Nanobody variants against bacterial dihydroneopterin aldolase

The starting design was a nanobody (VHH) that had no well-defined position on its target, a bacterial dihydroneopterin aldolase. All structures here were modeled, so every effect on binding is a prediction, not a measurement.

Target sequence: MAGDVPRVASKLRRARLMSGALPGWITIRGLRCDGRQGVAAERRAQSSEYLVDISCHSDLSRAVALDDLAAAVDIAAIAATVRREMAARPRALVERMTADVARALFDSFAALDEVRVRVEKPHPDGLGAEAESVEIALTRDNAARGLS

Starting nanobody: QVQLVESGGGLVQPGGSLRLSCAASGFPPGKYGSYLMGWFRQAPGQGLEAVAAIGGLGLITYYADSVKGRFTISRDNSKNTLYLQMNSLRAEDTAVYYCAAGATFDDQLNGVPDYWGQGTLVTVSS

Structure prediction before any mutation:
Amino acid sequence: MAGDVPRVASKLRRARLMSGALPGWITIRGLRCDGRQGVAAERRAQSSEYLVDISCHSDLSRAVALDDLAAAVDIAAIAATVRREMAARPRALVERMTADVARALFDSFAALDEVRVRVEKPHPDGLGAEAESVEIALTRDNAARGLS
Amino acid sequence: QVQLVESGGGLVQPGGSLRLSCAASGFPPGKYGSYLMGWFRQAPGQGLEAVAAIGGLGLITYYADSVKGRFTISRDNSKNTLYLQMNSLRAEDTAVYYCAAGATFDDQLNGVPDYWGQGTLVTVSS
Repeated sequence: MAGDVPRVASKLRRARLMSGALPGWITIRGLRCDGRQGVAAERRAQSSEYLVDISCHSDLSRAVALDDLAAAVDIAAIAATVRREMAARPRALVERMTADVARALFDSFAALDEVRVRVEKPHPDGLGAEAESVEIALTRDNAARGLS
Repeated sequence: QVQLVESGGGLVQPGGSLRLSCAASGFPPGKYGSYLMGWFRQAPGQGLEAVAAIGGLGLITYYADSVKGRFTISRDNSKNTLYLQMNSLRAEDTAVYYCAAGATFDDQLNGVPDYWGQGTLVTVSS
């Protein structure tokens, strides 16, 4: 037992597993989310439906090798986290909603090192446009420093 | 290899307070703050119950209904430490409390943490 202490080969194998052997993106497009948002207080009191696109970057090697949900980033849990954060509180700006969602993803999912979040508001008042949107791309390090 | 070590358990009267701590070691440098942390408990003859959980950045917390308003989970990522402040303790809070670390939350507080501590006993009794 004591003579089976890890060898150089085991250390090298562990290092390769930690270096991101299969980087990839997990994407959800058009996630329907309720949210309360608006600069005007009466708009901010009303719930509206938003469309959210999420792209999450992580090492997919364990999920691919094991073919087991327990080894993967759970896409349904990502969607649930996004919906919960979109509904969590009223916000004046879509930019704030978008940033809060990105930070919630880093807060809840250790395997993610970069996220892209796009929040679309359909039929925005006064623009004469079909939709407006904000997209934020964050790395884990930036999320820890910049958005608290 | 990751280790989680709880402290702060003991005997306390109903209505009293305790603060549990969990010291984490063995995470790669800078990686403790990437993990979700939680407290679980097991009363004699009962199954394991999730008590509270906190996201890696400390932004999102979850509490079992039985402890909401009485317990506060927090973390200090600069010290690799997790805390549980337990106030207004009741006899039914008597249990072994476990620190745990995992990769993700479930919106129903379901999940199997990857790492567990040894547990610390909390006894609430006159």

Residues are numbered sequentially along each chain, without an antibody numbering scheme.

1. Changing F to T at position 105, in the binder's CDR3, was predicted to impair binding relative to the start. A large aromatic side chain became a small polar one, but neither design could be placed reliably on the target, so contacts offered no explanation. The start remained the best design so far.

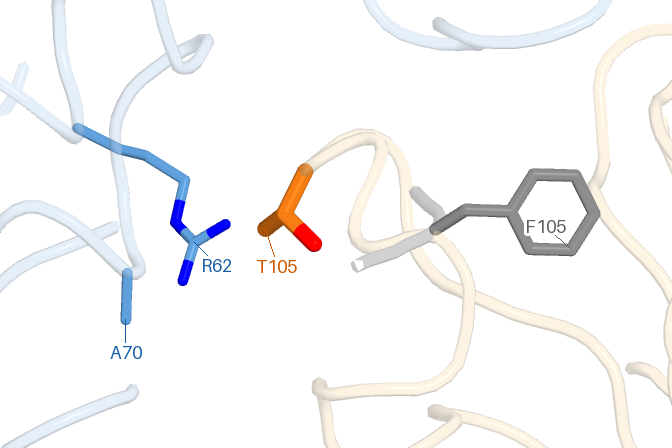
F to T at position 105, with the earlier binder overlaid on the variant's pose, the old side chain in gray, the new one in orange, and target R62 and A70 in blue. The close-ups each come from a single predicted structure, whose polar contacts are dashed; only those that persist from model to model count as bonds in the text.

2. With P to E at position 28 in CDR1 and A to V at position 103 in CDR3, predicted binding was reduced. The pose was uncertain before and after, and the effect of the added charge could not be separated from that of the added branching. Neither change was kept.

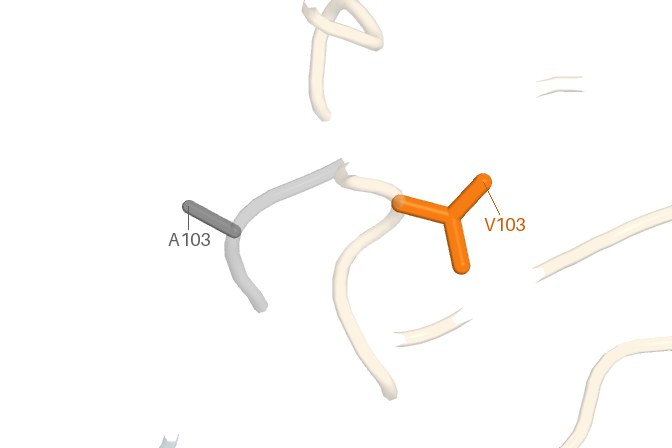
A to V at position 103, with the earlier binder overlaid on the variant's pose and no target residue near enough to show.

3. G to A at position 102 and F to L at position 105, both in CDR3, were together predicted to improve binding. The nanobody now took a defined pose, in which its L105 grazed target S108 and its A102 made no lasting contact. Alanine may have restrained the loop, or leucine may have fitted better than the aromatic ring, but the trial isolated neither. This became the best design so far.

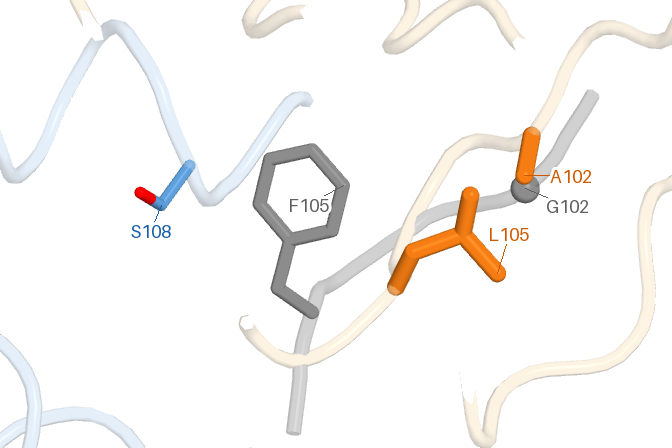
F to L at position 105 and G to A at position 102, with target S108.

4. In CDR2, G to L at position 55, G to D at position 56 and L to F at position 59 were predicted to destabilize the complex greatly. This loop had gathered around target D107: binder G55 brushed it, and binder G56 and L59 hydrogen-bonded to it through their backbones. L59 also lay against target R103, D107 and L147. The variant had no reliable pose and was dropped. The added bulk may have crowded the loop, and the new aspartate may have repelled the target's.

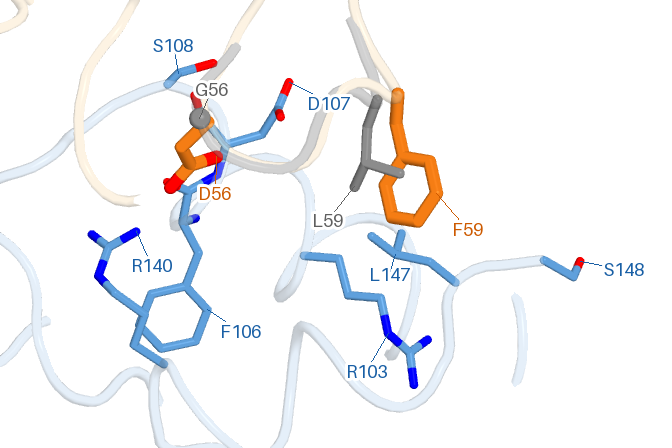
L to F at position 59 and G to D at position 56, overlaid on the earlier pose with target R103, F106, D107 and L147.

5. The combination of I to A at position 60, A to L at position 103 and L to Y at position 105 was strongly disfavored by the calculation. Beforehand, the backbone of binder I60 in CDR2 had hydrogen-bonded to target D107. In CDR3, A103 had paired with the backbone of target A110, and L105 had just reached target S108. Afterward the placement was uncertain, so the loss could not be traced to any one change. None was carried forward.

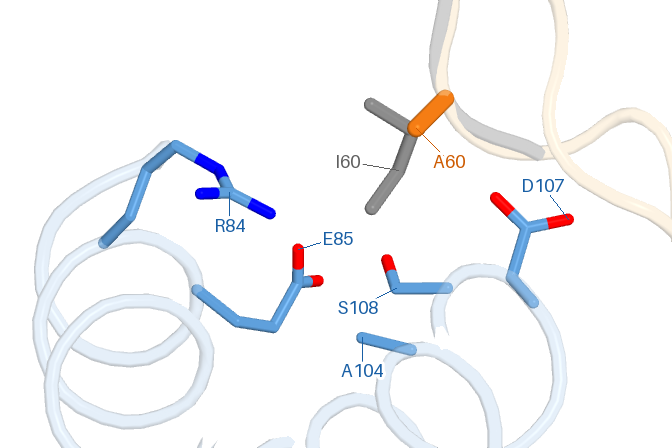
I to A at position 60, overlaid on the earlier pose with target R84, A104 and D107.

6. On its own, G to K at position 55 was predicted to impair binding severely. The glycine had made only slight contact with target D107, yet replacing it was enough to lose the defined pose. CDR2 probably needed either the space glycine leaves or the backbone angles it allows. Glycine was retained.

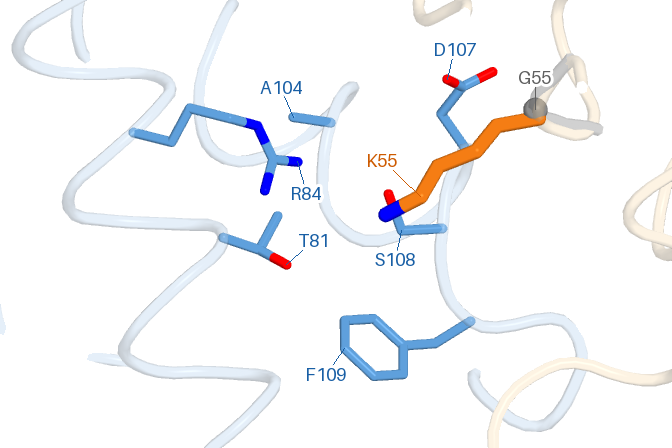
G to K at position 55, overlaid on the earlier pose with target R84, D107 and S108.

7. After L to R at position 57, L to R at position 59 and I to K at position 60, predicted binding was sharply reduced. Binder L57 had rested on target F106, D107 and A144, and binder L59 on target R103, D107 and L147. Like I60, both had backbone hydrogen bonds to target D107. The variant could not be placed reliably and was set aside. A cluster of positive charges likely suited this partly hydrophobic patch poorly, despite the nearby aspartate.

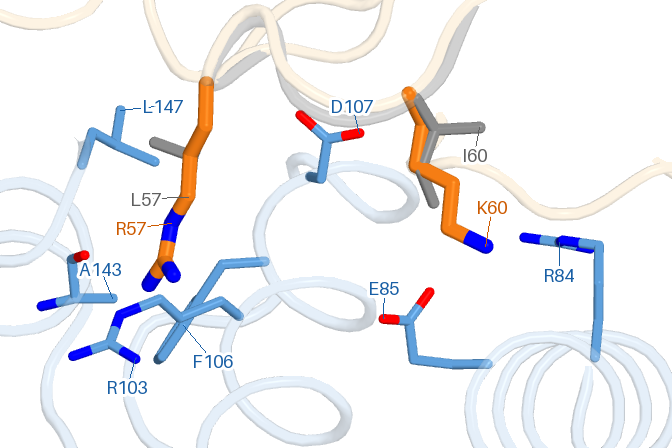
L to R at position 57 and I to K at position 60, overlaid on the earlier pose with target R84, R103, F106 and D107.

8. S to R at position 34 and L to V at position 36 in CDR1, with G to R at position 58 in CDR2, were predicted to destabilize the complex markedly. Binder S34 had sat against target A110 and R140, binder L36 had met target S108, and the backbone of binder G58 had hydrogen-bonded to target D107. No clear pose remained, and the variant was dropped. Repulsion between binder R34 and target R140 or strain in the CDR2 turn could have been responsible, but no change was tested alone.

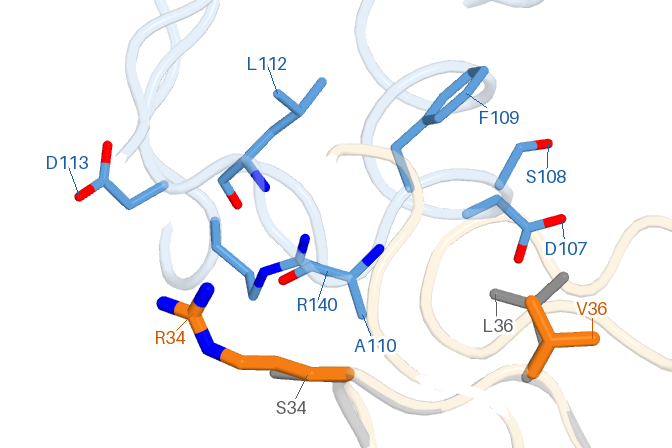
S to R at position 34 and L to V at position 36, overlaid on the earlier pose with target S108, A110 and R140.

9. Pairing Y to H at position 35 with G to R at position 55 was heavily disfavored by the calculation. Binder Y35 in CDR1 had lightly touched target A110, as binder G55 had target D107, whereas the variant's position was unresolved. Given trial 6, losing the glycine could have been sufficient, which left the histidine's effect unknown. Both changes were discarded.

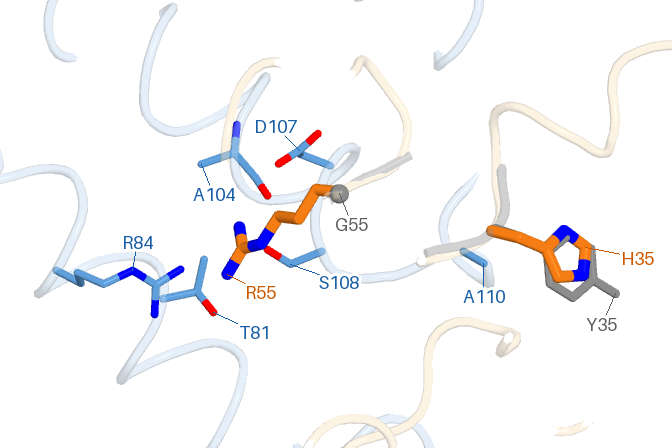
G to R at position 55 and Y to H at position 35, overlaid on the earlier pose with target R84, D107 and A110.

10. With G to H at position 55 and I to K at position 60, predicted binding was greatly reduced. The glycine's glancing contact and the isoleucine's backbone hydrogen bond, both with target D107, gave way to an uncertain pose. This again suggested little tolerance for a large side chain at position 55, although the lysine may have contributed. The trial 3 variant remained the best design so far.

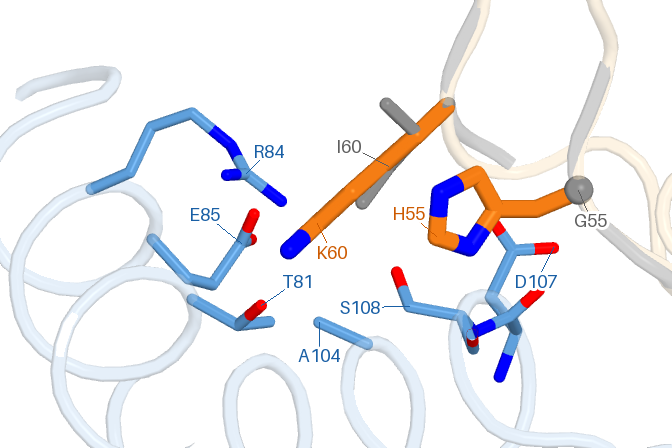
I to K at position 60 and G to H at position 55, overlaid on the earlier pose with target R84, E85 and D107.

11. L to N at position 57 and I to H at position 60 were predicted to impair binding substantially. Both original residues had hydrogen-bonded to target D107 through the backbone, and the leucine had also covered target F106 and A144. The variant lacked a dependable pose and was not kept. Polar residues can offer the same backbone bonds, so the result suggested that hydrophobic side chains helped hold CDR2 in place.

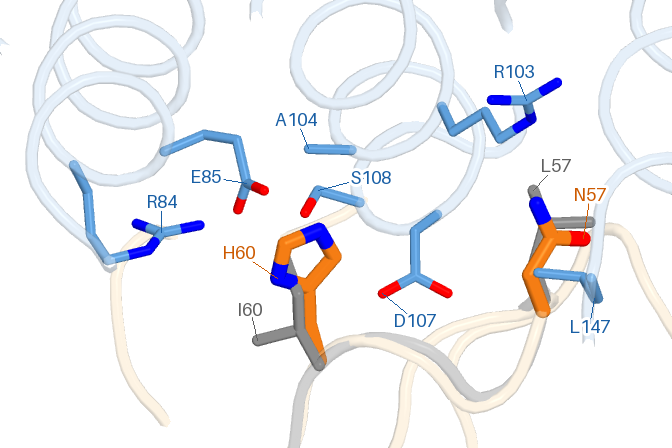
L to N at position 57 and I to H at position 60, overlaid on the earlier pose with target R103, A104, D107 and L147.

12. L to V at position 36 and L to I at position 59 were predicted to stabilize the complex. Binder V36 still met target S108, and binder I59 kept the contacts with target R103, D107 and L147, including the backbone hydrogen bond to D107. Elsewhere, binder L105 settled against target S108 and formed a backbone-to-backbone hydrogen bond with it. A shorter side chain at position 36 may have let CDR3 approach, though the changes were not separated. This became the best design so far.

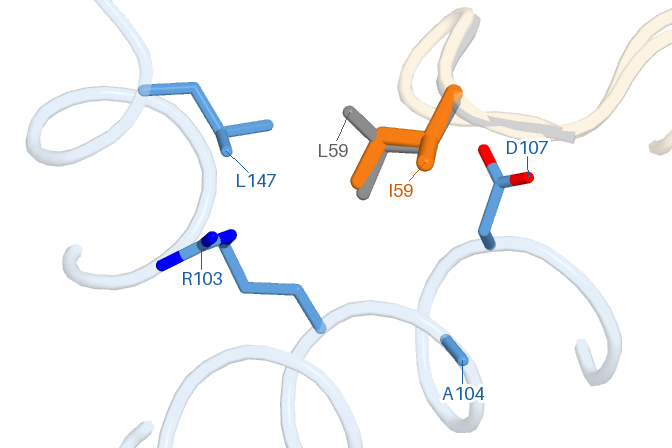
L to I at position 59, with target R103, A104, D107 and L147.

13. V to T at position 36 was disfavored by the calculation. Threonine lay against target S108 as valine had, and the binder's own D107 gained a contact with target R84, so the contacts did not explain the loss. The two side chains are similar in shape, and the cost may have come from shielding a hydroxyl from water. Valine stayed.

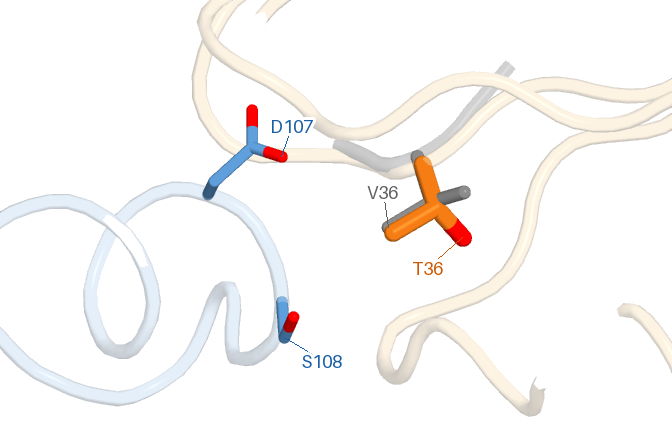
V to T at position 36, with target D107 and S108.

14. With P to S at position 29, G to A at position 56 and I to L at position 59, predicted binding was improved. Binder A56 preserved glycine's backbone hydrogen bonds to target D107 and also nestled against that residue. Position 29 in CDR1 had no persistent target contact in either form, and the restored L59 touched the same residues as isoleucine. Alanine's added methyl group was a plausible source of the gain, but it was not tested alone. All three changes entered the best design so far.

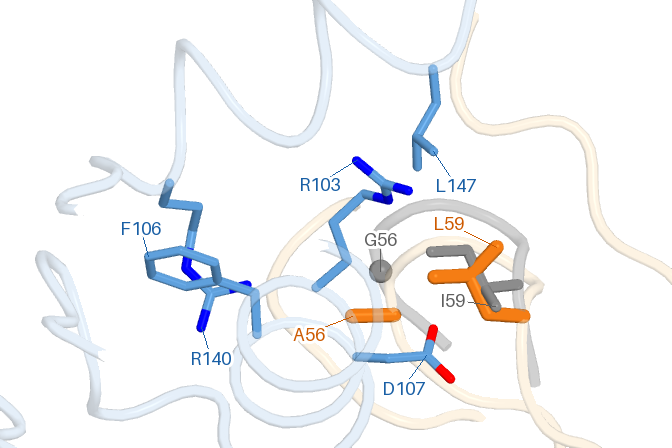
I to L at position 59 and G to A at position 56, with target R103, F106, D107 and L147.

15. V to P at position 36 was favored by the calculation. Proline maintained the contact with target S108, and the neighboring binder Y35 now rested against target A110. The compact, nonpolar ring may have fixed the CDR1 backbone in a shape that brought the tyrosine to the target. Proline was carried forward.

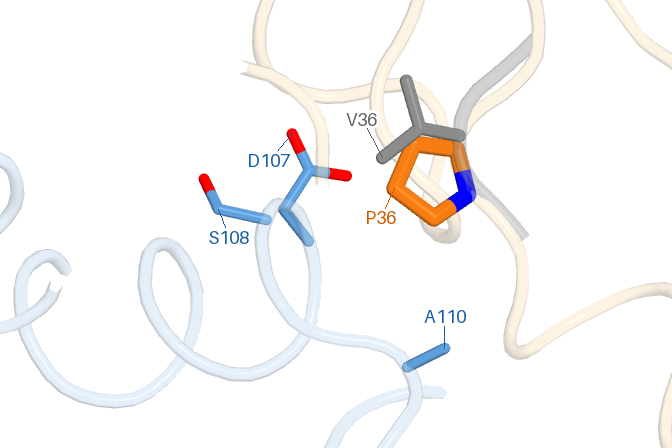
V to P at position 36, with target D107, S108 and A110.

16. Y to H at position 62, in CDR2, left predicted binding essentially unchanged. Tyrosine had only skimmed target R84, and histidine made no consistent contact. Binder W116 also lost its contact with target V5, which suggested that neither interaction mattered much. The change was not adopted.

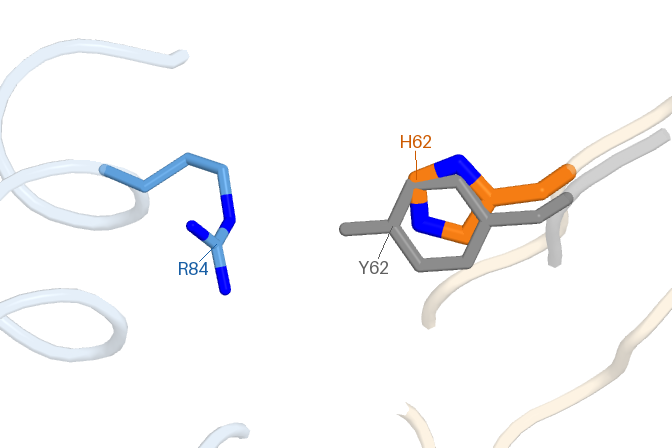
Y to H at position 62, with target R84.

The best design overall came from trial 15. It had a confidently modeled interface, and its predicted binding was greatly improved over the start. Its net changes were P to S at position 29, L to P at position 36, G to A at positions 56 and 102, and F to L at position 105.

Final nanobody: QVQLVESGGGLVQPGGSLRLSCAASGFPSGKYGSYPMGWFRQAPGQGLEAVAAIGALGLITYYADSVKGRFTISRDNSKNTLYLQMNSLRAEDTAVYYCAAAATLDDQLNGVPDYWGQGTLVTVSS

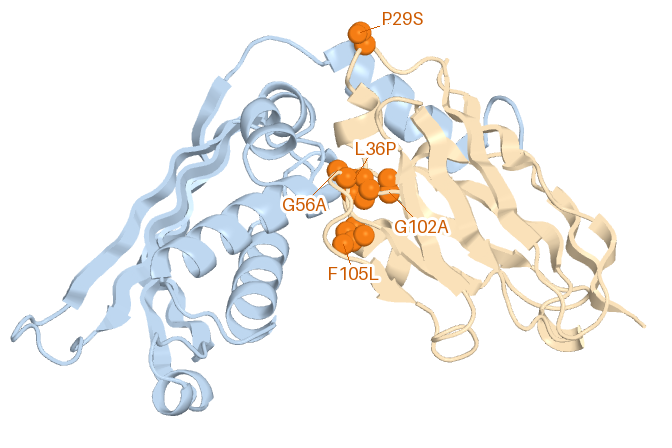
The whole final complex, with the target in pale blue, the binder in pale orange and the side chains that differ from the start as orange spheres.

Against this target, the predictions favored a CDR2 loop that cupped target D107 with backbone hydrogen bonds from binder positions 56 to 60. The preferred loop had glycine at 55 and 58, a small residue such as alanine at 56, and aliphatic side chains elsewhere. Binder L57 lay on target F106, A143 and A144, leucine or isoleucine at 59 lay along target R103, and binder I60 met target A104.

Beside this loop, the favored CDR3 paired its backbone with the target's, binder A103 with target A110 and binder L105 with target S108, while binder T104 rested on target F109. In CDR1, the predictions favored a compact nonpolar residue at position 36 against target S108, with proline ahead of valine and valine ahead of threonine. Binder S34 and Y35 completed the surface at target R140 and A110, respectively.

The calculation disfavored every variant with a large side chain at position 55. It also disfavored those that put charged or polar residues into positions 56 to 60, although that evidence came only from combined changes.